Client: How does a binder cover a site crowded with arginines, whose side chains offer positive charge, hydrogen-bond donors and long hydrocarbon stems all at once?

Consultant: In principle, acids can pair with the charges, polar groups can accept the hydrogen bonds, and rings or aliphatic groups can lie along the stems. The choice depends on local geometry.

Client: My target is a peptidase A2 domain-containing protein from a Poribacteria bacterium, possibly just one domain: MLTFRYSRGEYPPAPYITLEITPSGRRRKPIRRRAKLDTGASLTVIPDTLPGRWRIDSVGTATLRAYNGQKSRRPVYVVDVIIGSKRFQDVSVTVAPRRNILLGRDILNQLRITLDGPLQIIDIHDV

The starting design is an 80-residue minibinder that meets it mainly through strands: DEDEDDEEEFEIESNKYKHPENPNIEYINIIIESDSIVIEIFIENDGDKVTATLQKDDGSEEDLPVTVEMFEKLKSLILQ

Predicted starting complex, target first:
Amino acid sequence: MLTFRYSRGEYPPAPYITLEITPSGRRRKPIRRRAKLDTGASLTVIPDTLPGRWRIDSVGTATLRAYNGQKSRRPVYVVDVIIGSKRFQDVSVTVAPRRNILLGRDILNQLRITLDGPLQIIDIHDV
Amino acid sequence: DEDEDDEEEFEIESNKYKHPENPNIEYINIIIESDSIVIEIFIENDGDKVTATLQKDDGSEEDLPVTVEMFEKLKSLILQ
């Protein structure tokens, strides 16, 4: 089990965790990144600077729906995500112009997570 | 193809805000991030004293000795 605190870098404080990420099928040292837990996201989203840094190509596209209902097509990449001792291999992710990861239901639905709002802590039980 | 850059690049994100129900309470938050390190520093000035904590990426926290003078200097350096 891993325990994290909500980030107080925004108001109201929001549930962030630290995870590691690396492109699938490559021998690269995983990098640490902050990831916001986002049950509203169907796909996990990574910073749009990472594919160029890793020199990896898109494997397709996905349609994202903005808050206002507008749709955009975004490239898809394949990465491994590591949370504690658990490794999620070959995760299809898209990109956005942001610094941190949005951790979507593609990963969240594979985890048992407790969000304790009053204590502002996150427990991830099976990692 | 290997990463031959010996220096690790750090990014710093900072902001300041007031408590929504008590505007005399002010906060500063600083996030320091690299490929290997994630640190969040949270500082509260309640009008009486300043307290600060540093949270590491393993969830551990420690208190930092931040003075009122240091708080005001940091506050003046942070853009909204």

Consultant: Every structure and outcome here is a prediction, with no measured affinity behind it.

Client: What does p.Asn29Phe + p.Phe42Leu do?

Consultant: It ranks far worse than the start, which remains the parent. On the binder's second strand, Phe29 meets target Arg8 and Gly9 as asparagine does; on the third, Leu42 keeps phenylalanine's contact with Arg8. Binder Tyr17 loses target Tyr11, but this variant cannot assign blame to either edit.

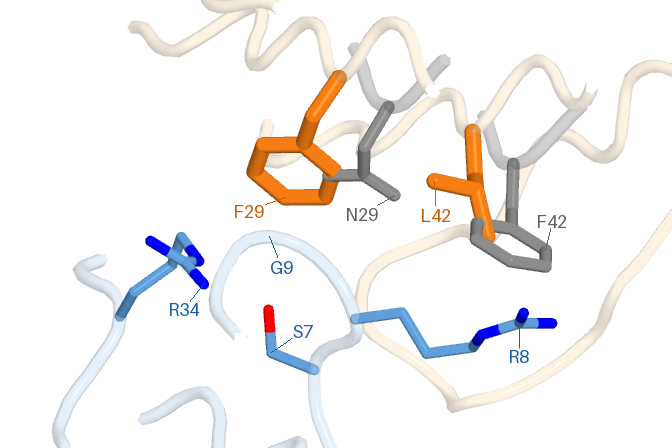
The p.Asn29Phe + p.Phe42Leu site with target Ser7, Arg8, Gly9 and Arg34, showing old side chains in gray, new ones in orange and target residues in blue. Throughout, dashed lines are the polar contacts of just the one model drawn; a bond that most other predictions lack is treated as absent in the text.

Client: And p.Glu13Asp + p.Val38Gln?

Consultant: The ranking hardly moves, so the parent stays. The shorter acid on the first strand keeps the salt bridge to target Arg99. Where valine touches only target Arg34, Gln38 also reaches Thr18 and hydrogen-bonds to Arg32. Binder Glu33 loses its bond to the target's Arg34 backbone, so gains and losses may cancel.

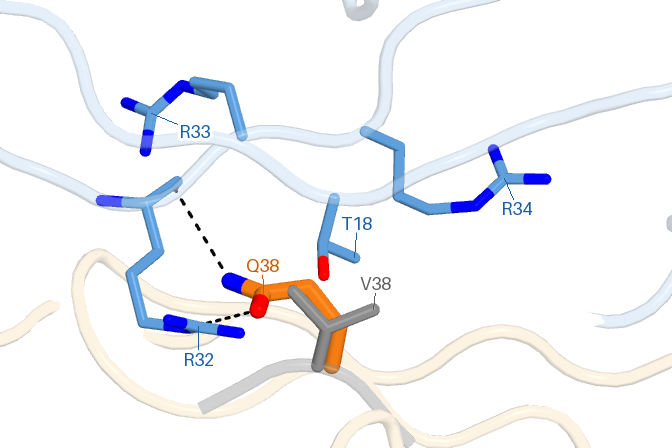
The p.Val38Gln edit with target Thr18, Arg32, Arg33 and Arg34.

Client: What about p.Glu61Val, on the fifth strand?

Consultant: The modelled interaction gets stronger, and this becomes the parent. Valine gives up glutamate's salt bridge to target Arg5 but still touches that residue. Binder Thr53 switches its hydrogen bond from target Arg8 to Arg5, Gln55 bonds to the Arg5 backbone, and binder Ser36 gains a backbone bond with target Arg32. This rearrangement may outweigh an exposed charge pair.

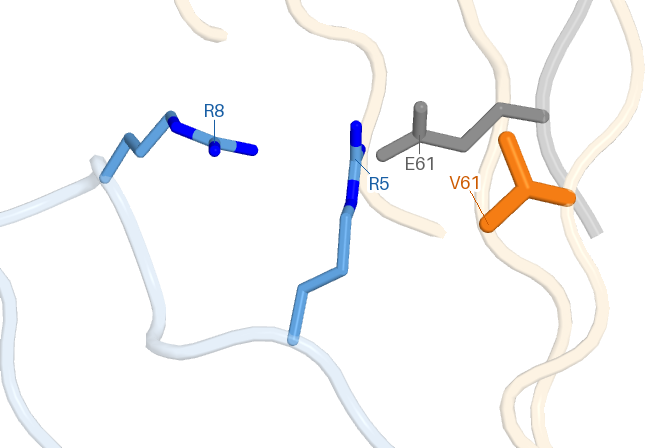
The p.Glu61Val edit with target Arg5 and Arg8.

Client: How does p.Asp5Ser fare?

Consultant: It ranks level with the parent and is not kept. Neither residue, in the binder's N-terminal loop, makes a lasting target contact.

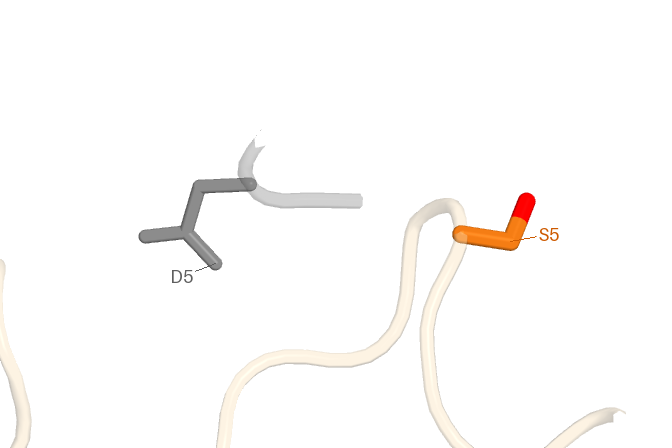
The p.Asp5Ser edit, with the old binder overlaid on the new pose and no target residue near enough to draw.

Client: What happens with p.Asn29Glu + p.Ile31Asp?

Consultant: This ranks far worse and is dropped. In the parent, binder Asn29 lies against target Arg8 and binder Ile31 against target Arg34. With acids there, the predicted arrangement is too uncertain to read contacts from. A nearby arginine evidently does not guarantee that an acid fits.

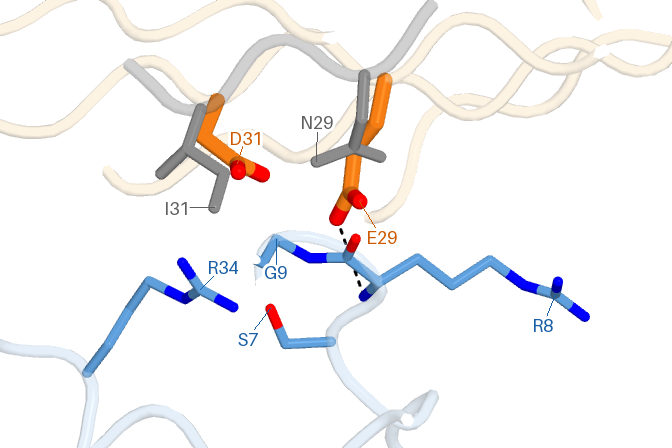
The p.Asn29Glu + p.Ile31Asp site with target Ser7, Arg8, Gly9 and Arg34.

Client: And p.Ser36Asp, in the loop after the second strand?

Consultant: The modelled interaction is essentially unchanged, and Ser36 stays. Aspartate keeps serine's backbone bond to target Arg32 and adds a salt bridge to target Lys29, which may be too exposed to water to contribute much.

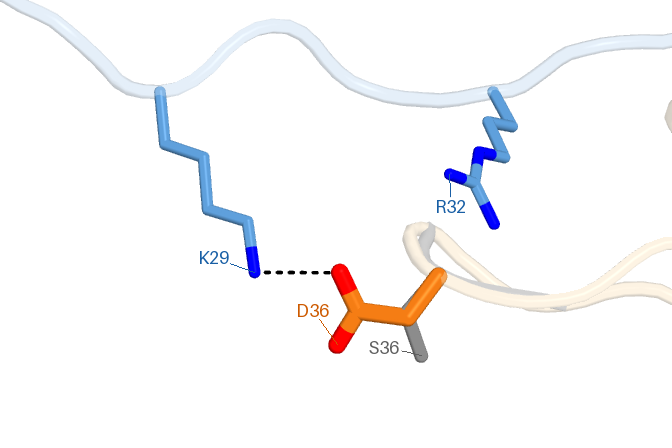
The p.Ser36Asp edit with target Lys29 and Arg32.

Client: What comes of p.Glu4His + p.Phe42Tyr?

Consultant: It ranks better, and both edits join Val61 in the parent. His4 only grazes target Arg28, where glutamate has no steady contact. Tyr42 keeps phenylalanine's contact with target Arg8, adds Arg5, and hydrogen-bonds to the target's Tyr6 backbone. Binder Tyr17 also regains target Tyr11. The added hydroxyl is a plausible contributor, but neither edit appears alone.

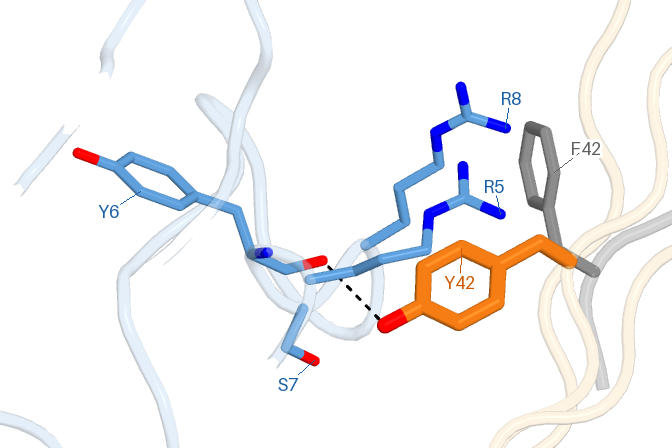
The p.Phe42Tyr edit with target Arg5, Tyr6, Ser7 and Arg8.

Client: What about p.Asn29Phe by itself?

Consultant: The modelled interaction gets much weaker, so Asn29 stays. The ring keeps asparagine's contact with target Arg8 and adds Gly9. However, binder Asn15 loses its bond to the Arg8 backbone, and binder Glu40 its bond to target Ser7. The substitution seems to disturb how neighbors hold this target loop.

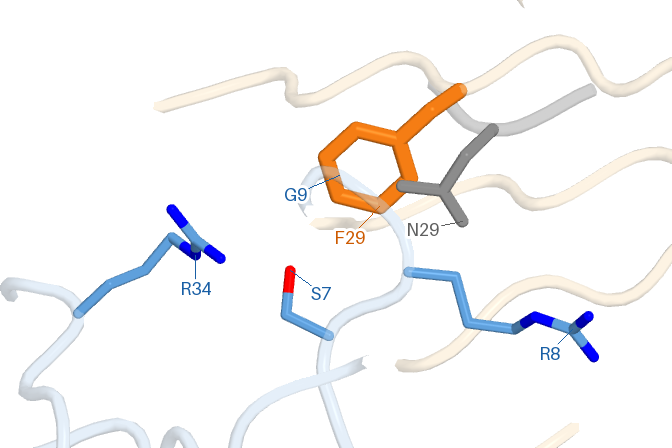
The p.Asn29Phe edit with target Ser7, Arg8, Gly9 and Arg34.

Client: And p.Asn29Glu + p.Gln55Trp?

Consultant: Against the parent it ranks far worse, and neither edit is kept. Glu29 adds hydrogen bonds to target Ser7 and the Arg8 and Gly9 backbone, while binder Asn15 loses its own bond to Arg8. On the fourth strand, Trp55 covers target Thr3, Phe4 and Arg5 but forfeits glutamine's bond to the Arg5 backbone. Either edit could be responsible.

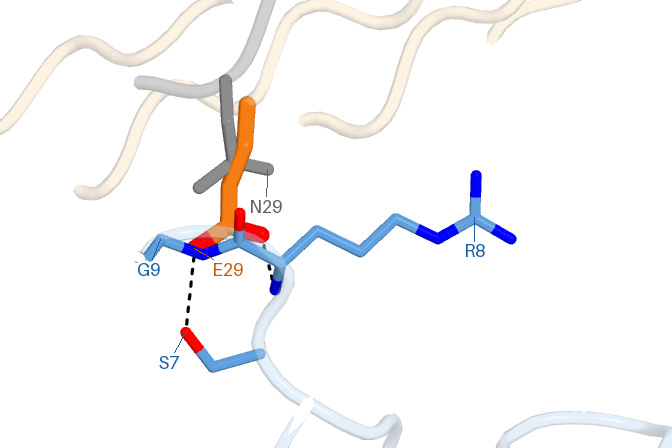
The p.Asn29Glu edit with target Ser7, Arg8 and Gly9.

Client: How does p.Tyr17Phe compare?

Consultant: It ranks worse, leaving the parent in place. Tyrosine on the first strand rests against target Arg8 and Tyr11, whereas phenylalanine only brushes Arg8. Binder Asn15 and Tyr27 lose their contacts with Arg8 too. The hydroxyl probably helps position the ring.

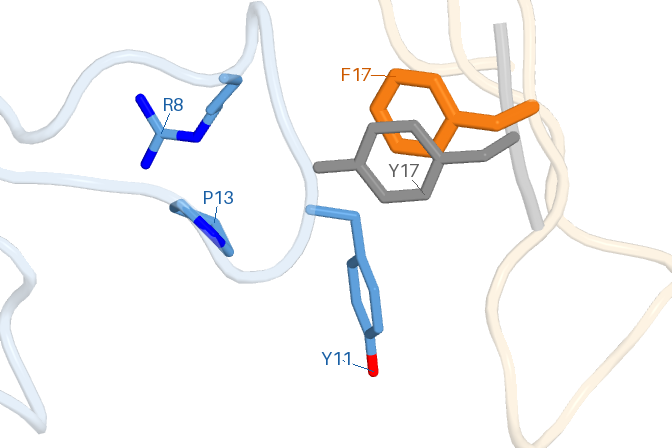
The p.Tyr17Phe edit with target Arg8, Tyr11 and Pro13.

Client: What about p.Glu33Gly, on the second strand?

Consultant: A much weaker modelled interaction results, so Glu33 stays. In the parent it lies along target Arg34 and Arg99 and forms a salt bridge with the latter. Glycine keeps none of this, and its flexibility may also loosen the strand.

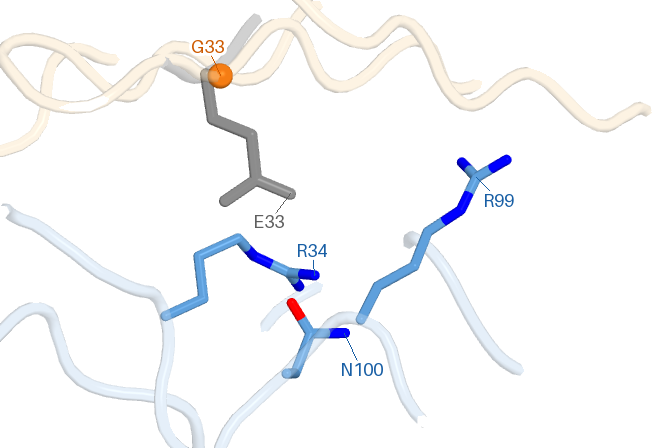
The p.Glu33Gly edit with target Arg34, Arg99 and Asn100.

Client: And p.Ile37Phe, on the third strand?

Consultant: The ranking is about the same, and Ile37 remains. Both side chains merely skim target Arg32, so the ring finds little to engage.

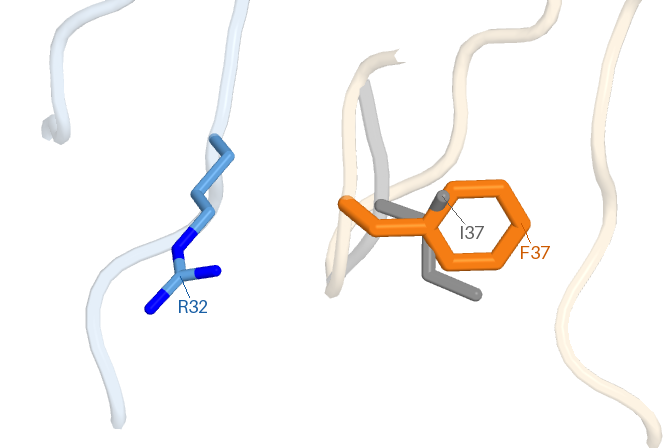
The p.Ile37Phe edit with target Arg32.

Client: What does p.Asn29Ser do?

Consultant: It ranks far worse and is set aside. Serine still touches target Arg8, but binder Asn15 loses its bond to that residue's backbone, and Tyr42 trades the target's Tyr6 backbone for Arg8. Since a smaller residue also costs so much, bulk cannot be the whole story. Asparagine's particular shape and amide may organize this patch, though its direct contact doesn't show how.

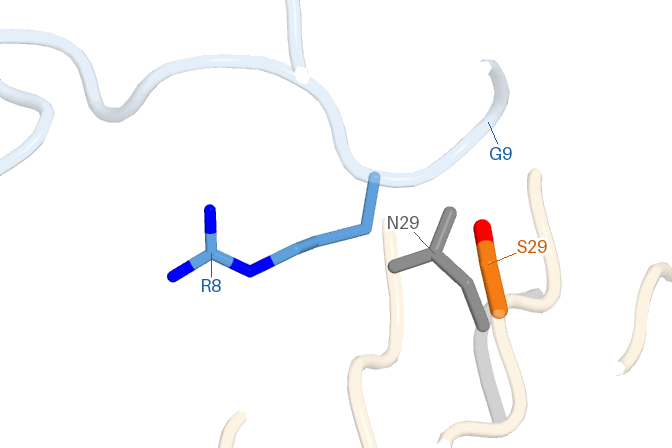
The p.Asn29Ser edit with target Arg8 and Gly9.

Client: How about p.Asp1Asn + p.Glu13Ile?

Consultant: There is no clear change in rank, and the parent stands. Binder position 1 has no steady target contact either way. Glu13 by now only grazes target Arg99, which pairs with binder Glu33, so losing that contact with isoleucine apparently costs little.

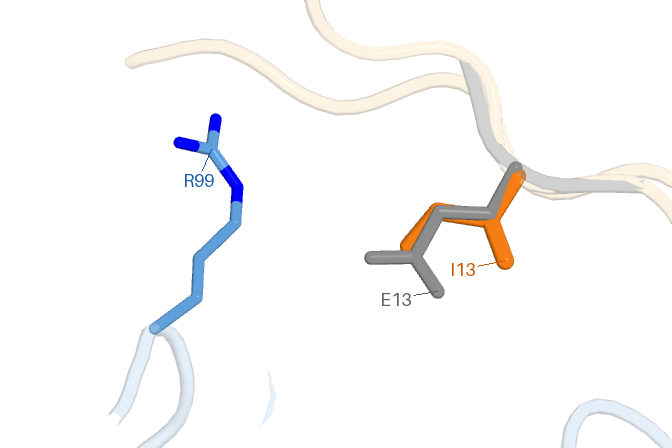
The p.Glu13Ile edit with target Arg99.

Client: And p.Asp35Phe, in the loop after the second strand?

Consultant: The modelled interaction gets far weaker, so Asp35 stays. Phenylalanine keeps the backbone bond to target Arg32 and touches the target's Ile31, Arg33, Leu50 and Arg53. It cannot replace aspartate's salt bridges to Arg33 and Arg53, and farther away binder Tyr17 loses target Arg8 and Tyr11. Charge probably matters more here than nonpolar coverage.

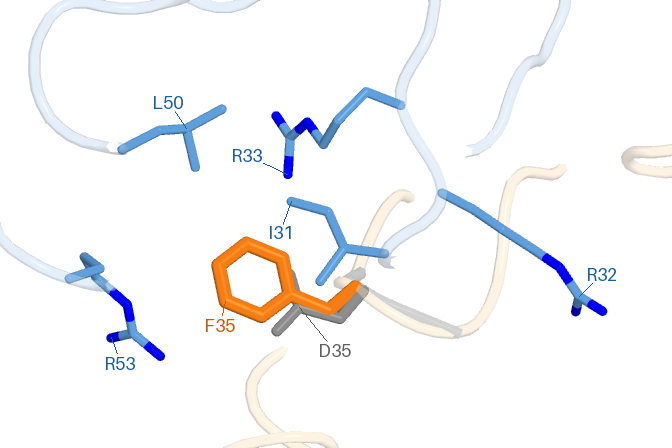
The p.Asp35Phe edit with target Ile31, Arg32, Arg33, Leu50 and Arg53.

Client: What about p.Asp3Gly?

Consultant: It ranks much like the parent and is not adopted. Neither residue in this N-terminal loop holds the target. Binder Tyr17 loses contact with target Arg8, without evident cost.

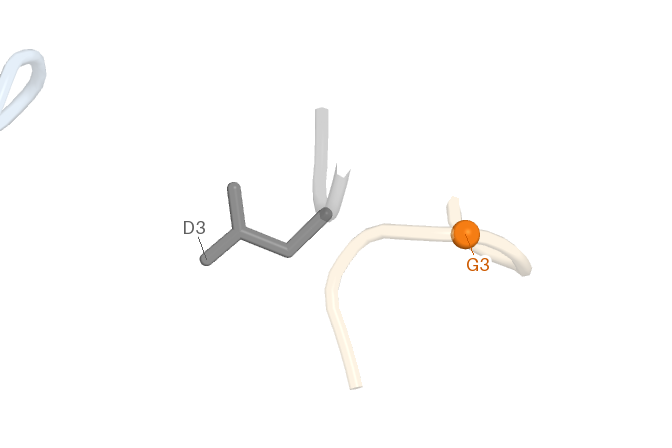
The p.Asp3Gly edit, with the old binder overlaid on the new pose and no target residue near enough to draw.

Client: Which design is best overall?

Consultant: The one carrying p.Glu4His + p.Phe42Tyr + p.Glu61Val ranks far better than the start, with a confidently predicted interface: DEDHDDEEEFEIESNKYKHPENPNIEYINIIIESDSIVIEIYIENDGDKVTATLQKDDGSVEDLPVTVEMFEKLKSLILQ

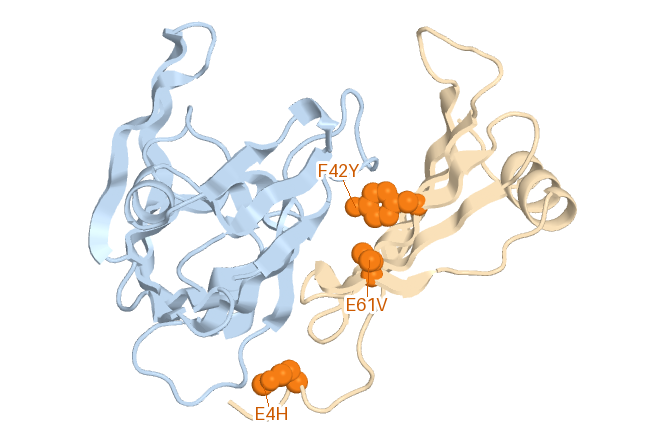
The whole final complex, with the target pale blue, the binder pale orange and side chains that differ from the start as orange spheres.

Client: What does this target want from a binder?

Consultant: The predictions favor acids at particular places: binder Asp35 between target Arg33 and Arg53, and binder Glu33 beside target Arg99. Around the target's Arg5 to Tyr11 stretch, they favor binder Asn29, Tyr17 with its hydroxyl, and probably Tyr42, whose benefit is not separated from His4's. Valine suits binder position 61 better than glutamate. Binder Asn15, Glu40 and Gln55 hydrogen-bond to the same stretch, and Asp57 pairs with target Arg32, though no variant tests these alone.

The edits tried at binder positions 1, 3, 5, 13 and 36 to 38 make little predicted difference. Avoid replacing Asn29, stripping the hydroxyl from Tyr17 or the acids from positions 33 and 35, and assuming that every extra salt bridge or hydrogen bond strengthens the modelled interaction.